# Mutating a nanobody against a HigA antidote protein

The starting design was a nanobody modelled against a bacterial addiction module antidote protein of the HigA family. Nothing was measured: every structure and outcome here came from computational prediction.

Target: MSLRDPTRRPTHPGAVLREDVFPELGMTQTEFAKRLLVSRLTVSELLHEKRGLSTELAARIARLTNTTPQSWLRMQEALDLWRVHQNRQQLAQIKPLAVAG

Starting nanobody: QVQLQESGGGLVQAGGSLRLSCAASGQTYSINVMGWFRQAPGKEREFVALINIDDGKTYYADSVQGRFTISRDNAETTVYLQMNSLKPEDTAVYYCAASLLPLRLLRGRPAYWGQGTQVTVSS

Modelled complex:
Amino acid sequence: MSLRDPTRRPTHPGAVLREDVFPELGMTQTEFAKRLLVSRLTVSELLHEKRGLSTELAARIARLTNTTPQSWLRMQEALDLWRVHQNRQQLAQIKPLAVAG
Amino acid sequence: QVQLQESGGGLVQAGGSLRLSCAASGQTYSINVMGWFRQAPGKEREFVALINIDDGKTYYADSVQGRFTISRDNAETTVYLQMNSLKPEDTAVYYCAASLLPLRLLRGRPAYWGQGTQVTVSS
């Protein structure tokens, strides 16, 4: 498959934290929340994929992990666009304007 | 999920220059850093350089500092390694690497590796 399959669910940022970040850093959820200056509930909900990334939370994670907010937000955007695609019947009700007329 | 394709390797005389390219394709949204490693015959793979693709920060191995420059193309997920003042000891297979965490590249455990491109520097 050489192109992105719009039916394939992108990886949730919480899964990336569980499977890539925590094992590499050796950090617990409690320590992660403390260092991010956010509640444990916020971290738990993210890790269980019950919460998406806000721009603020992405920036906090990026600062802690020496990544960029853009890298985290790209993951969230991919997931959000996939969700919109799953509801594409509602979008079909919107008629596109004529192109370059 | 991510494929890395190197190009630009070859044979060059000592003192010469060569430019390597690495294009990332696939699910590149999870990539934050890209870089280069090299492996000479009989030696372990060693870090050469990395760049953060969003903010452009770079890091270099001491052995190449001042001679090699890593850069990026903001329009595509592509990085380049400009290698100047090449020496016979720079002869190696050069591997592109990519990851989310810079620490994974620095620890030699990137999420993705390329196939490698041979650079041979003759005296």

Numbering runs sequentially along each chain, without an antibody scheme. The nanobody's CDR1 lay against the target's Pro10 and the helix bearing Arg74, Met75 and Ala78, while Asp54 in CDR2 paired with Arg74. CDR3 supplied leucines for packing and arginines facing the target's Asp20 and Glu24. This design was the first running best, and every mutation below is in the nanobody.

## Tyr29 to Lys, Arg107 to Lys

This pair was predicted to be very harmful. Tyr29 had rested against the target's Pro10, Arg74 and Met75, and Arg107 had bonded to Glu24. The mutant could not be placed reliably, and neither lysine could be blamed alone.

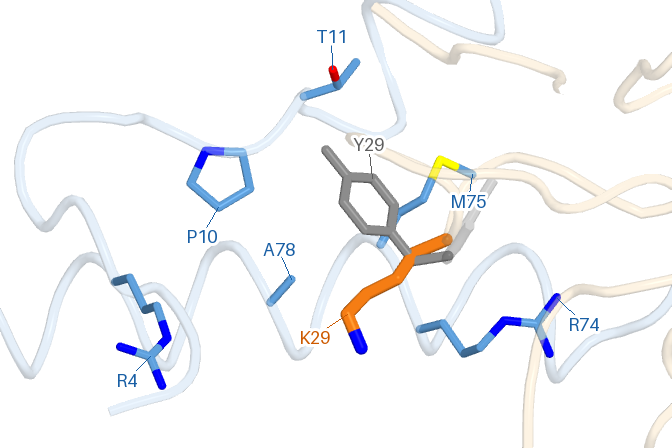
Tyr29 to Lys near the target's Pro10, Arg74 and Met75, with the old side chain gray, the new one orange and target residues blue. In every panel, a dashed line is a polar contact in that particular model; the text counts only contacts that most of the models share.

## Arg109 to Tyr

The mutant came out far behind in the prediction, with no dependable pose. Arg109 in CDR3 had formed a salt bridge with the target's Glu24, which a neutral tyrosine cannot do.

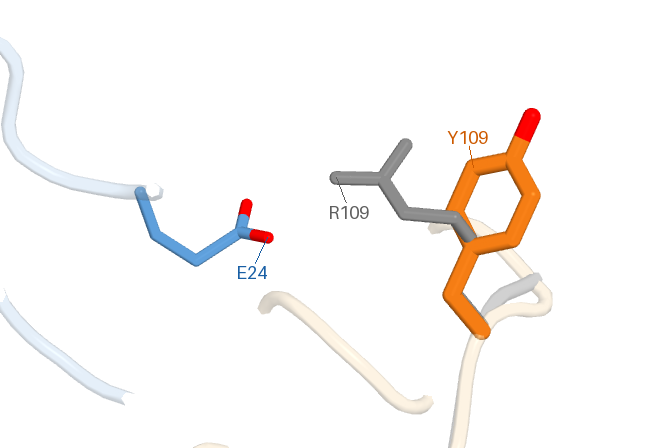
Arg109 to Tyr beside the target's Glu24.

## Ile31 to Leu, Leu100 to Val

The predicted effect was negative, and the placement became uncertain. Ile31 had bonded through its backbone to the target's Arg74, while Leu100 touched Thr67, Trp72 and Met75. Valine may have been too short, though Leu31 could also have contributed.

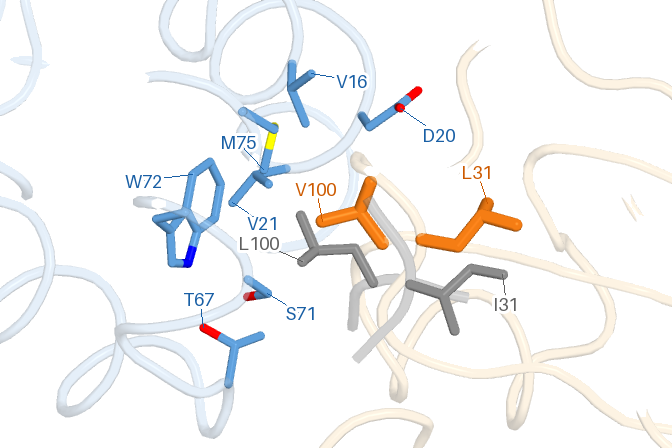
Leu100 to Val and Ile31 to Leu, with the target's Val16, Trp72 and Met75.

## Tyr29 to Phe

Removing just a hydroxyl was predicted to be strongly deleterious and left no trustworthy pose. The tyrosine's packing and its backbone bond to the target's Arg74 did not explain this sensitivity.

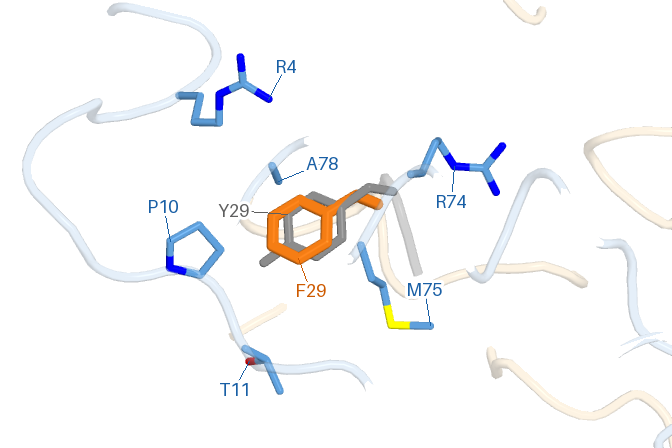
Tyr29 to Phe near the target's Pro10, Thr11 and Arg74.

## Asn32 to Thr, Asp54 to His

The modelled interaction got weaker, and the pose was unresolved. Both original residues had hydrogen-bonded to the target's Thr68. Histidine also removed the negative charge facing Arg74, one possible cause.

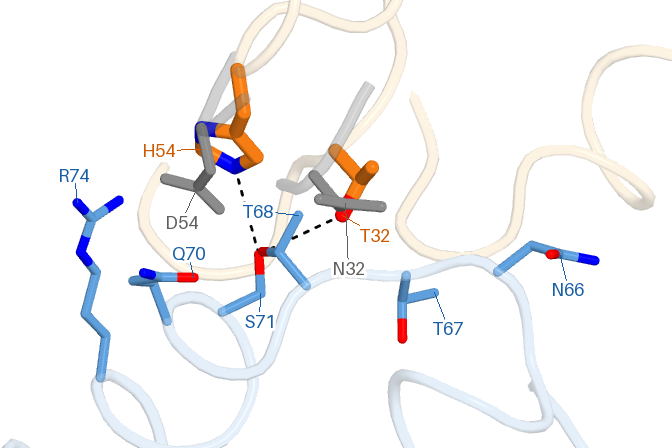
Asn32 to Thr and Asp54 to His near the target's Thr68, Ser71 and Arg74.

## Asp54 to Thr

This mutant fell far behind in the prediction and could not be confidently positioned. Threonine can hydrogen-bond but is uncharged, suggesting that the salt bridge to the target's Arg74 mattered.

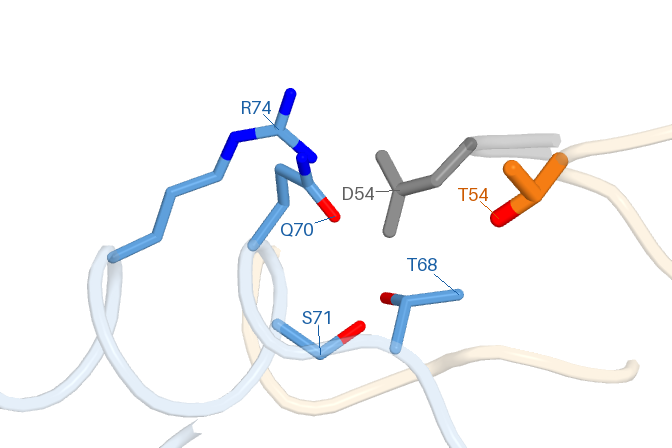
Asp54 to Thr beside the target's Thr68 and Arg74.

## Arg107 to Tyr

The predicted effect was strongly negative, with no reliable pose. Arg107 had engaged both the backbone and the carboxylate of the target's Glu24, a dual role that tyrosine probably could not fill.

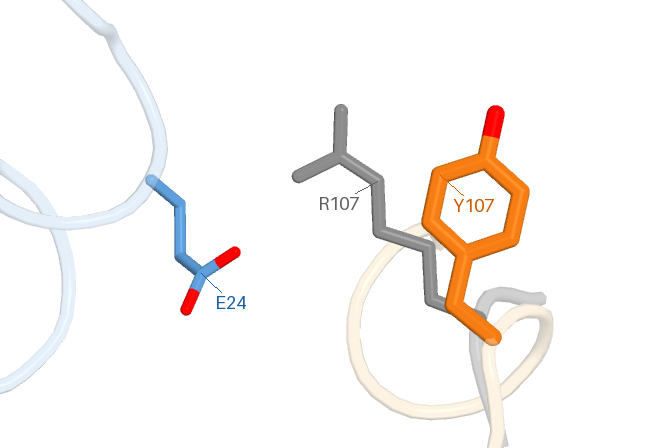
Arg107 to Tyr beside the target's Glu24.

## Ser99 to Ala, Leu100 to Phe

These CDR3 mutations were predicted to be beneficial and entered the running best. Position 99 went from no stable contact to grazing the target's Asp20. Phe100 kept leucine's contacts with Trp72 and Met75, left Thr67, and reached Val16, Asp20, Val21 and Ser71, with a backbone bond to Asp20.

The ring plausibly filled this largely hydrophobic patch better, although neither mutation was tested alone. CDR1 contacts shifted too, with Gln27 engaging the target's loop from Arg9 to Thr11.

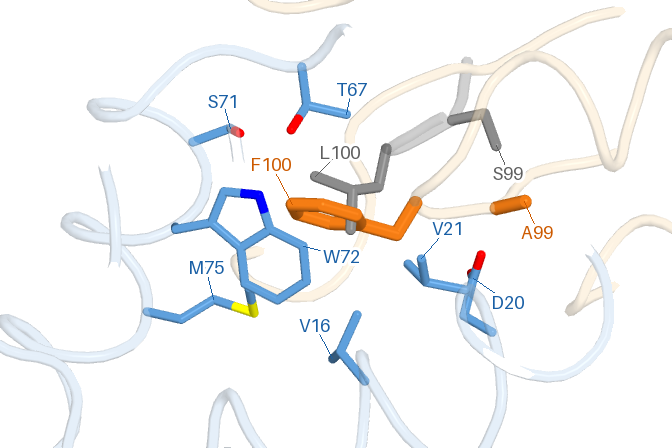
Leu100 to Phe and Ser99 to Ala, with the target's Val16, Asp20, Val21, Trp72 and Met75.

## Ser30 to Ile

The modelled interaction got stronger, and Ile30 was kept. In the running best, serine had touched only the target's Thr11. Isoleucine also reached Val16 and Met75, probably covering more of the nonpolar surface beside Phe100. Tyr29 gained a hydrogen bond to the Thr11 backbone as Gln27 let go of that loop.

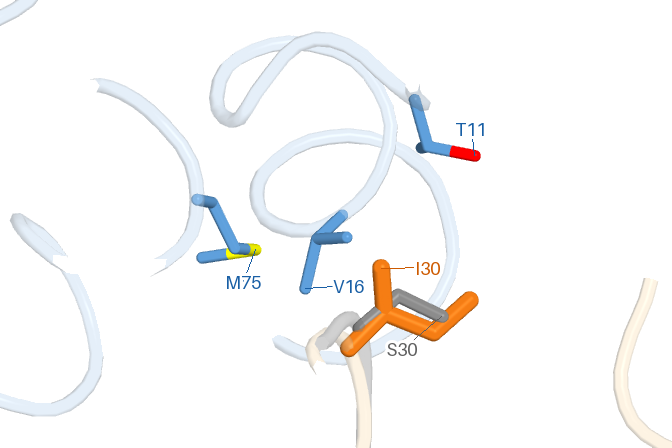
Ser30 to Ile among the target's Thr11, Val16 and Met75.

## Asn32 to Thr

On its own, this mutation came out ahead in the prediction and was carried forward. Asn32 had been hydrogen-bonding to the target's Ser71 and Arg74, which threonine only brushed. However, neighboring Ile31 regained its backbone bond to Arg74, so threonine may have helped CDR1 settle.

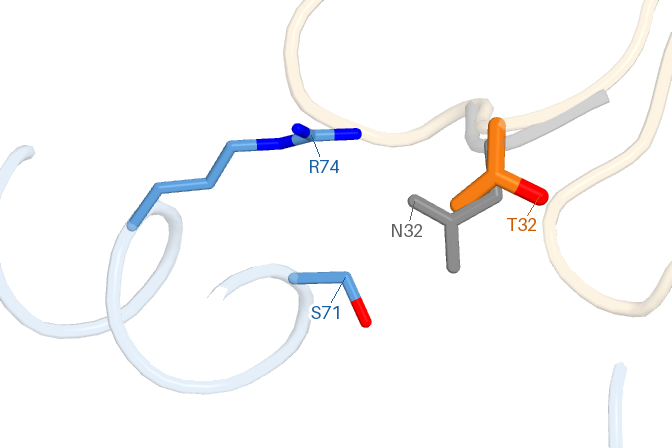
Asn32 to Thr near the target's Ser71 and Arg74.

## Ile31 to Gln

Glutamine was predicted to be very harmful. The backbone bond to the target's Arg74 survived and Arg104 gained a salt bridge, but Ile30 lost Thr11 and Val16, and Phe100 lost its bond to Asp20. Ile31 may support the loops from within the nanobody.

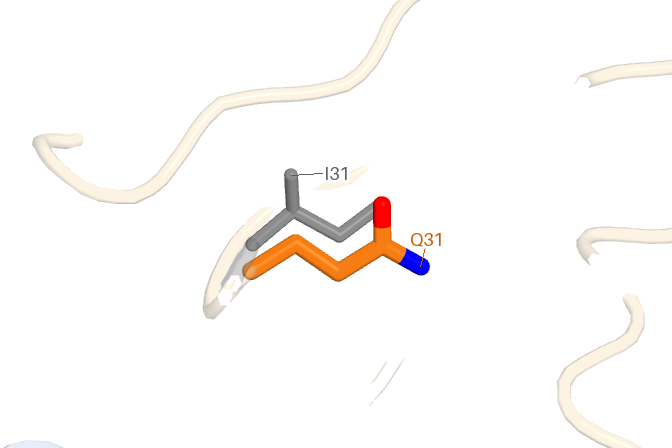
Ile31 to Gln, with no target residue near enough to be drawn.

## Ile30 to Ala, Arg104 to Tyr

The pair came out far behind in the prediction, without a credible pose. Alanine shortened the side chain lying against the target's Thr11, Val16 and Met75. Tyrosine replaced an arginine bonded to the backbone of Glu19 and Asp20. Either could have been costly.

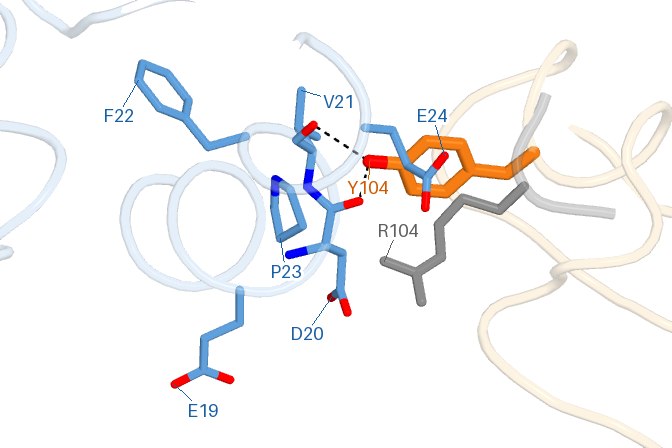
Arg104 to Tyr near the target's Glu19, Asp20 and Glu24.

## Thr32 to Tyr, Arg107 to Leu

The modelled interaction got much weaker. Tyr32 made fuller contact than threonine, lying against the target's Thr67, Thr68 and Ser71. But Leu107 gave up arginine's bonds to Glu24, and Phe100 traded Val21 for Thr67. The lost charge was a plausible, though unisolated, cause.

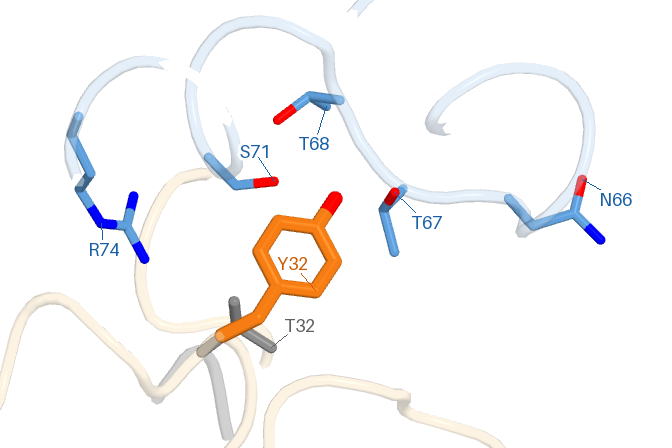
Thr32 to Tyr near the target's Thr67, Thr68 and Ser71.

## Arg104 to Ile

This mutation was predicted to be strongly deleterious. Isoleucine still touched the target's Asp20 and Glu24 but could not reproduce arginine's hydrogen bonds to the Glu19 and Asp20 backbone. Phe100 and Leu101 also lost their bonds to Asp20, suggesting that Arg104 anchored CDR3.

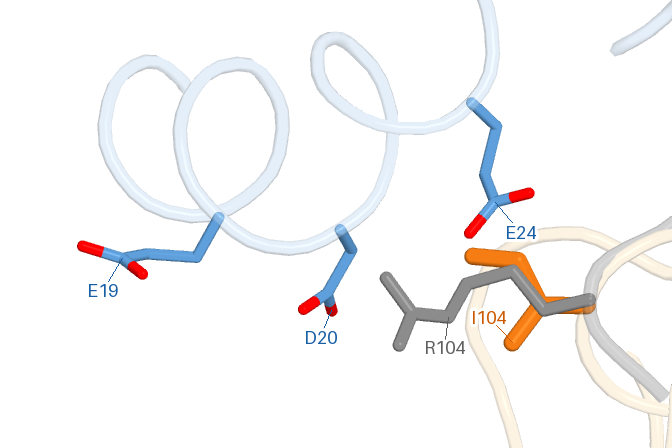
Arg104 to Ile beside the target's Glu19, Asp20 and Glu24.

## Ile31 to Glu, Asp54 to Ser

Together these had a large negative predicted effect. Glu31 lost the backbone bond to the target's Arg74 and put negative charge near Asp20, while Ser54 forfeited the Arg74 salt bridge. Both looked electrostatically unfavorable, and CDR1 lost contacts with Pro10, Thr11 and Val16.

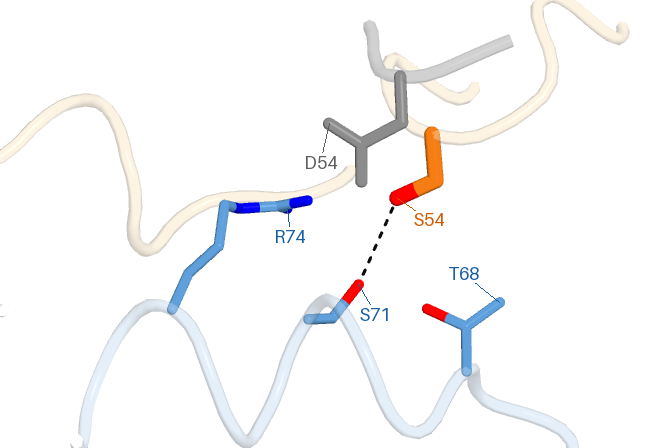
Asp54 to Ser near the target's Thr68, Ser71 and Arg74.

## Tyr29 to Phe, Phe100 to Val

The mutant finished far behind in the prediction. Phe29 kept tyrosine's packing but lost the hydrogen bond to the target's Thr11 backbone. Val100 no longer reached Val21, Ser71 or Met75 and lost the bond to Asp20, consistent with an underfilled patch. The two effects could not be separated.

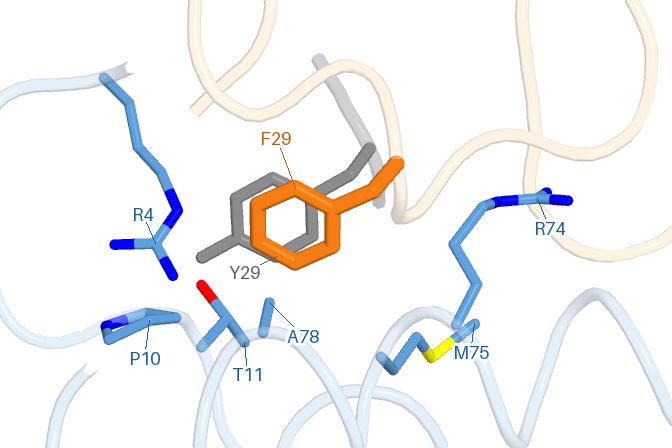
Tyr29 to Phe near the target's Pro10, Thr11 and Met75.

## Tyr29 to Gln, Leu101 to His

This pair was predicted to be helpful and became the running best. Gln29 retained the target's Arg74, Met75 and Ala78, while Gln27 took over at Pro10 and Thr11. His101 kept leucine's contacts with Asp20 and Val21, left Glu24, and hydrogen-bonded to the Thr65 backbone, which a leucine side chain cannot do. Either mutation could have driven the gain, but position 29 evidently did not require a ring here.

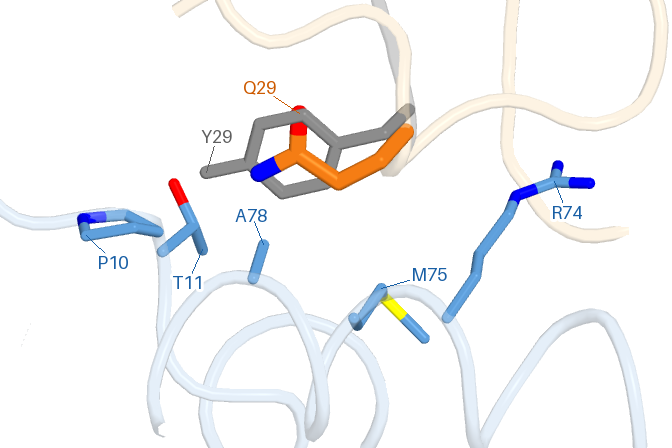
Tyr29 to Gln near the target's Arg74, Met75 and Ala78.

## Ile30 to Gly

Glycine was predicted to be very harmful, and no convincing pose remained. It removed the side chain touching the target's Thr11, Val16 and Met75, and may also have made CDR1 more flexible.

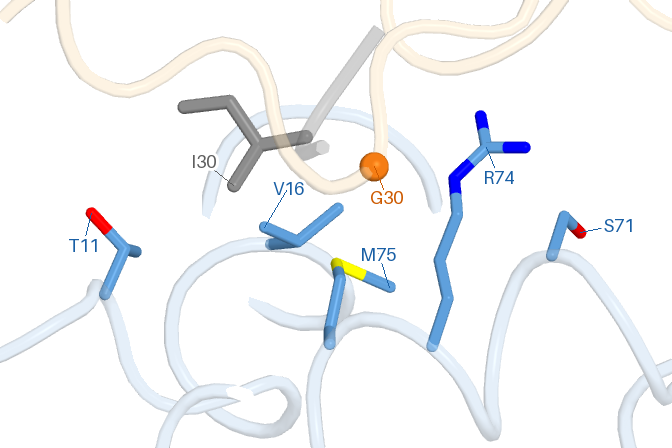
Ile30 to Gly, overlaid on the earlier design's pose, near the target's Thr11, Val16 and Met75.

## What the target wants from a binder

The best design carried Gln29, Ile30, Thr32, Ala99, Phe100 and His101. It came out far ahead of the start in the prediction, with a confidently modelled interface.

Final nanobody: QVQLQESGGGLVQAGGSLRLSCAASGQTQIITVMGWFRQAPGKEREFVALINIDDGKTYYADSVQGRFTISRDNAETTVYLQMNSLKPEDTAVYYCAAAFHPLRLLRGRPAYWGQGTQVTVSS

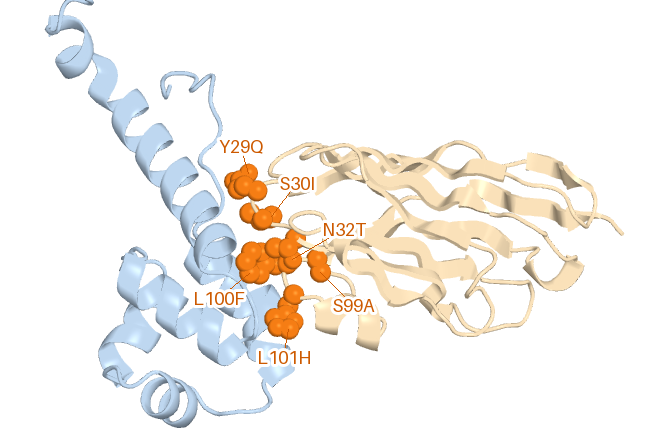
The final complex, with the target pale blue, the nanobody pale orange and the mutated side chains as orange spheres.

The predictions favored substantial hydrophobic side chains over the target's Val16, Val21, Trp72 and Met75, supplied by the nanobody's Ile30 and Phe100. Around these they favored complementary charges: Asp54 against the target's Arg74, and Arg104, Arg107 and Arg109 against its acidic stretch from Glu19 to Glu24.

The nanobody's Gln27 and His101 added hydrogen bonds to the target's backbone, while Gln29 and Ile31 held Arg74 through their own backbones. Threonine suited position 32 despite little contact, and glutamine and histidine were supported at 29 and 101 only as a pair.

The predictions argued against shrinking positions 30 or 100, replacing Ile31 with a polar residue, putting phenylalanine at 29, or neutralizing Asp54 or any of those CDR3 arginines.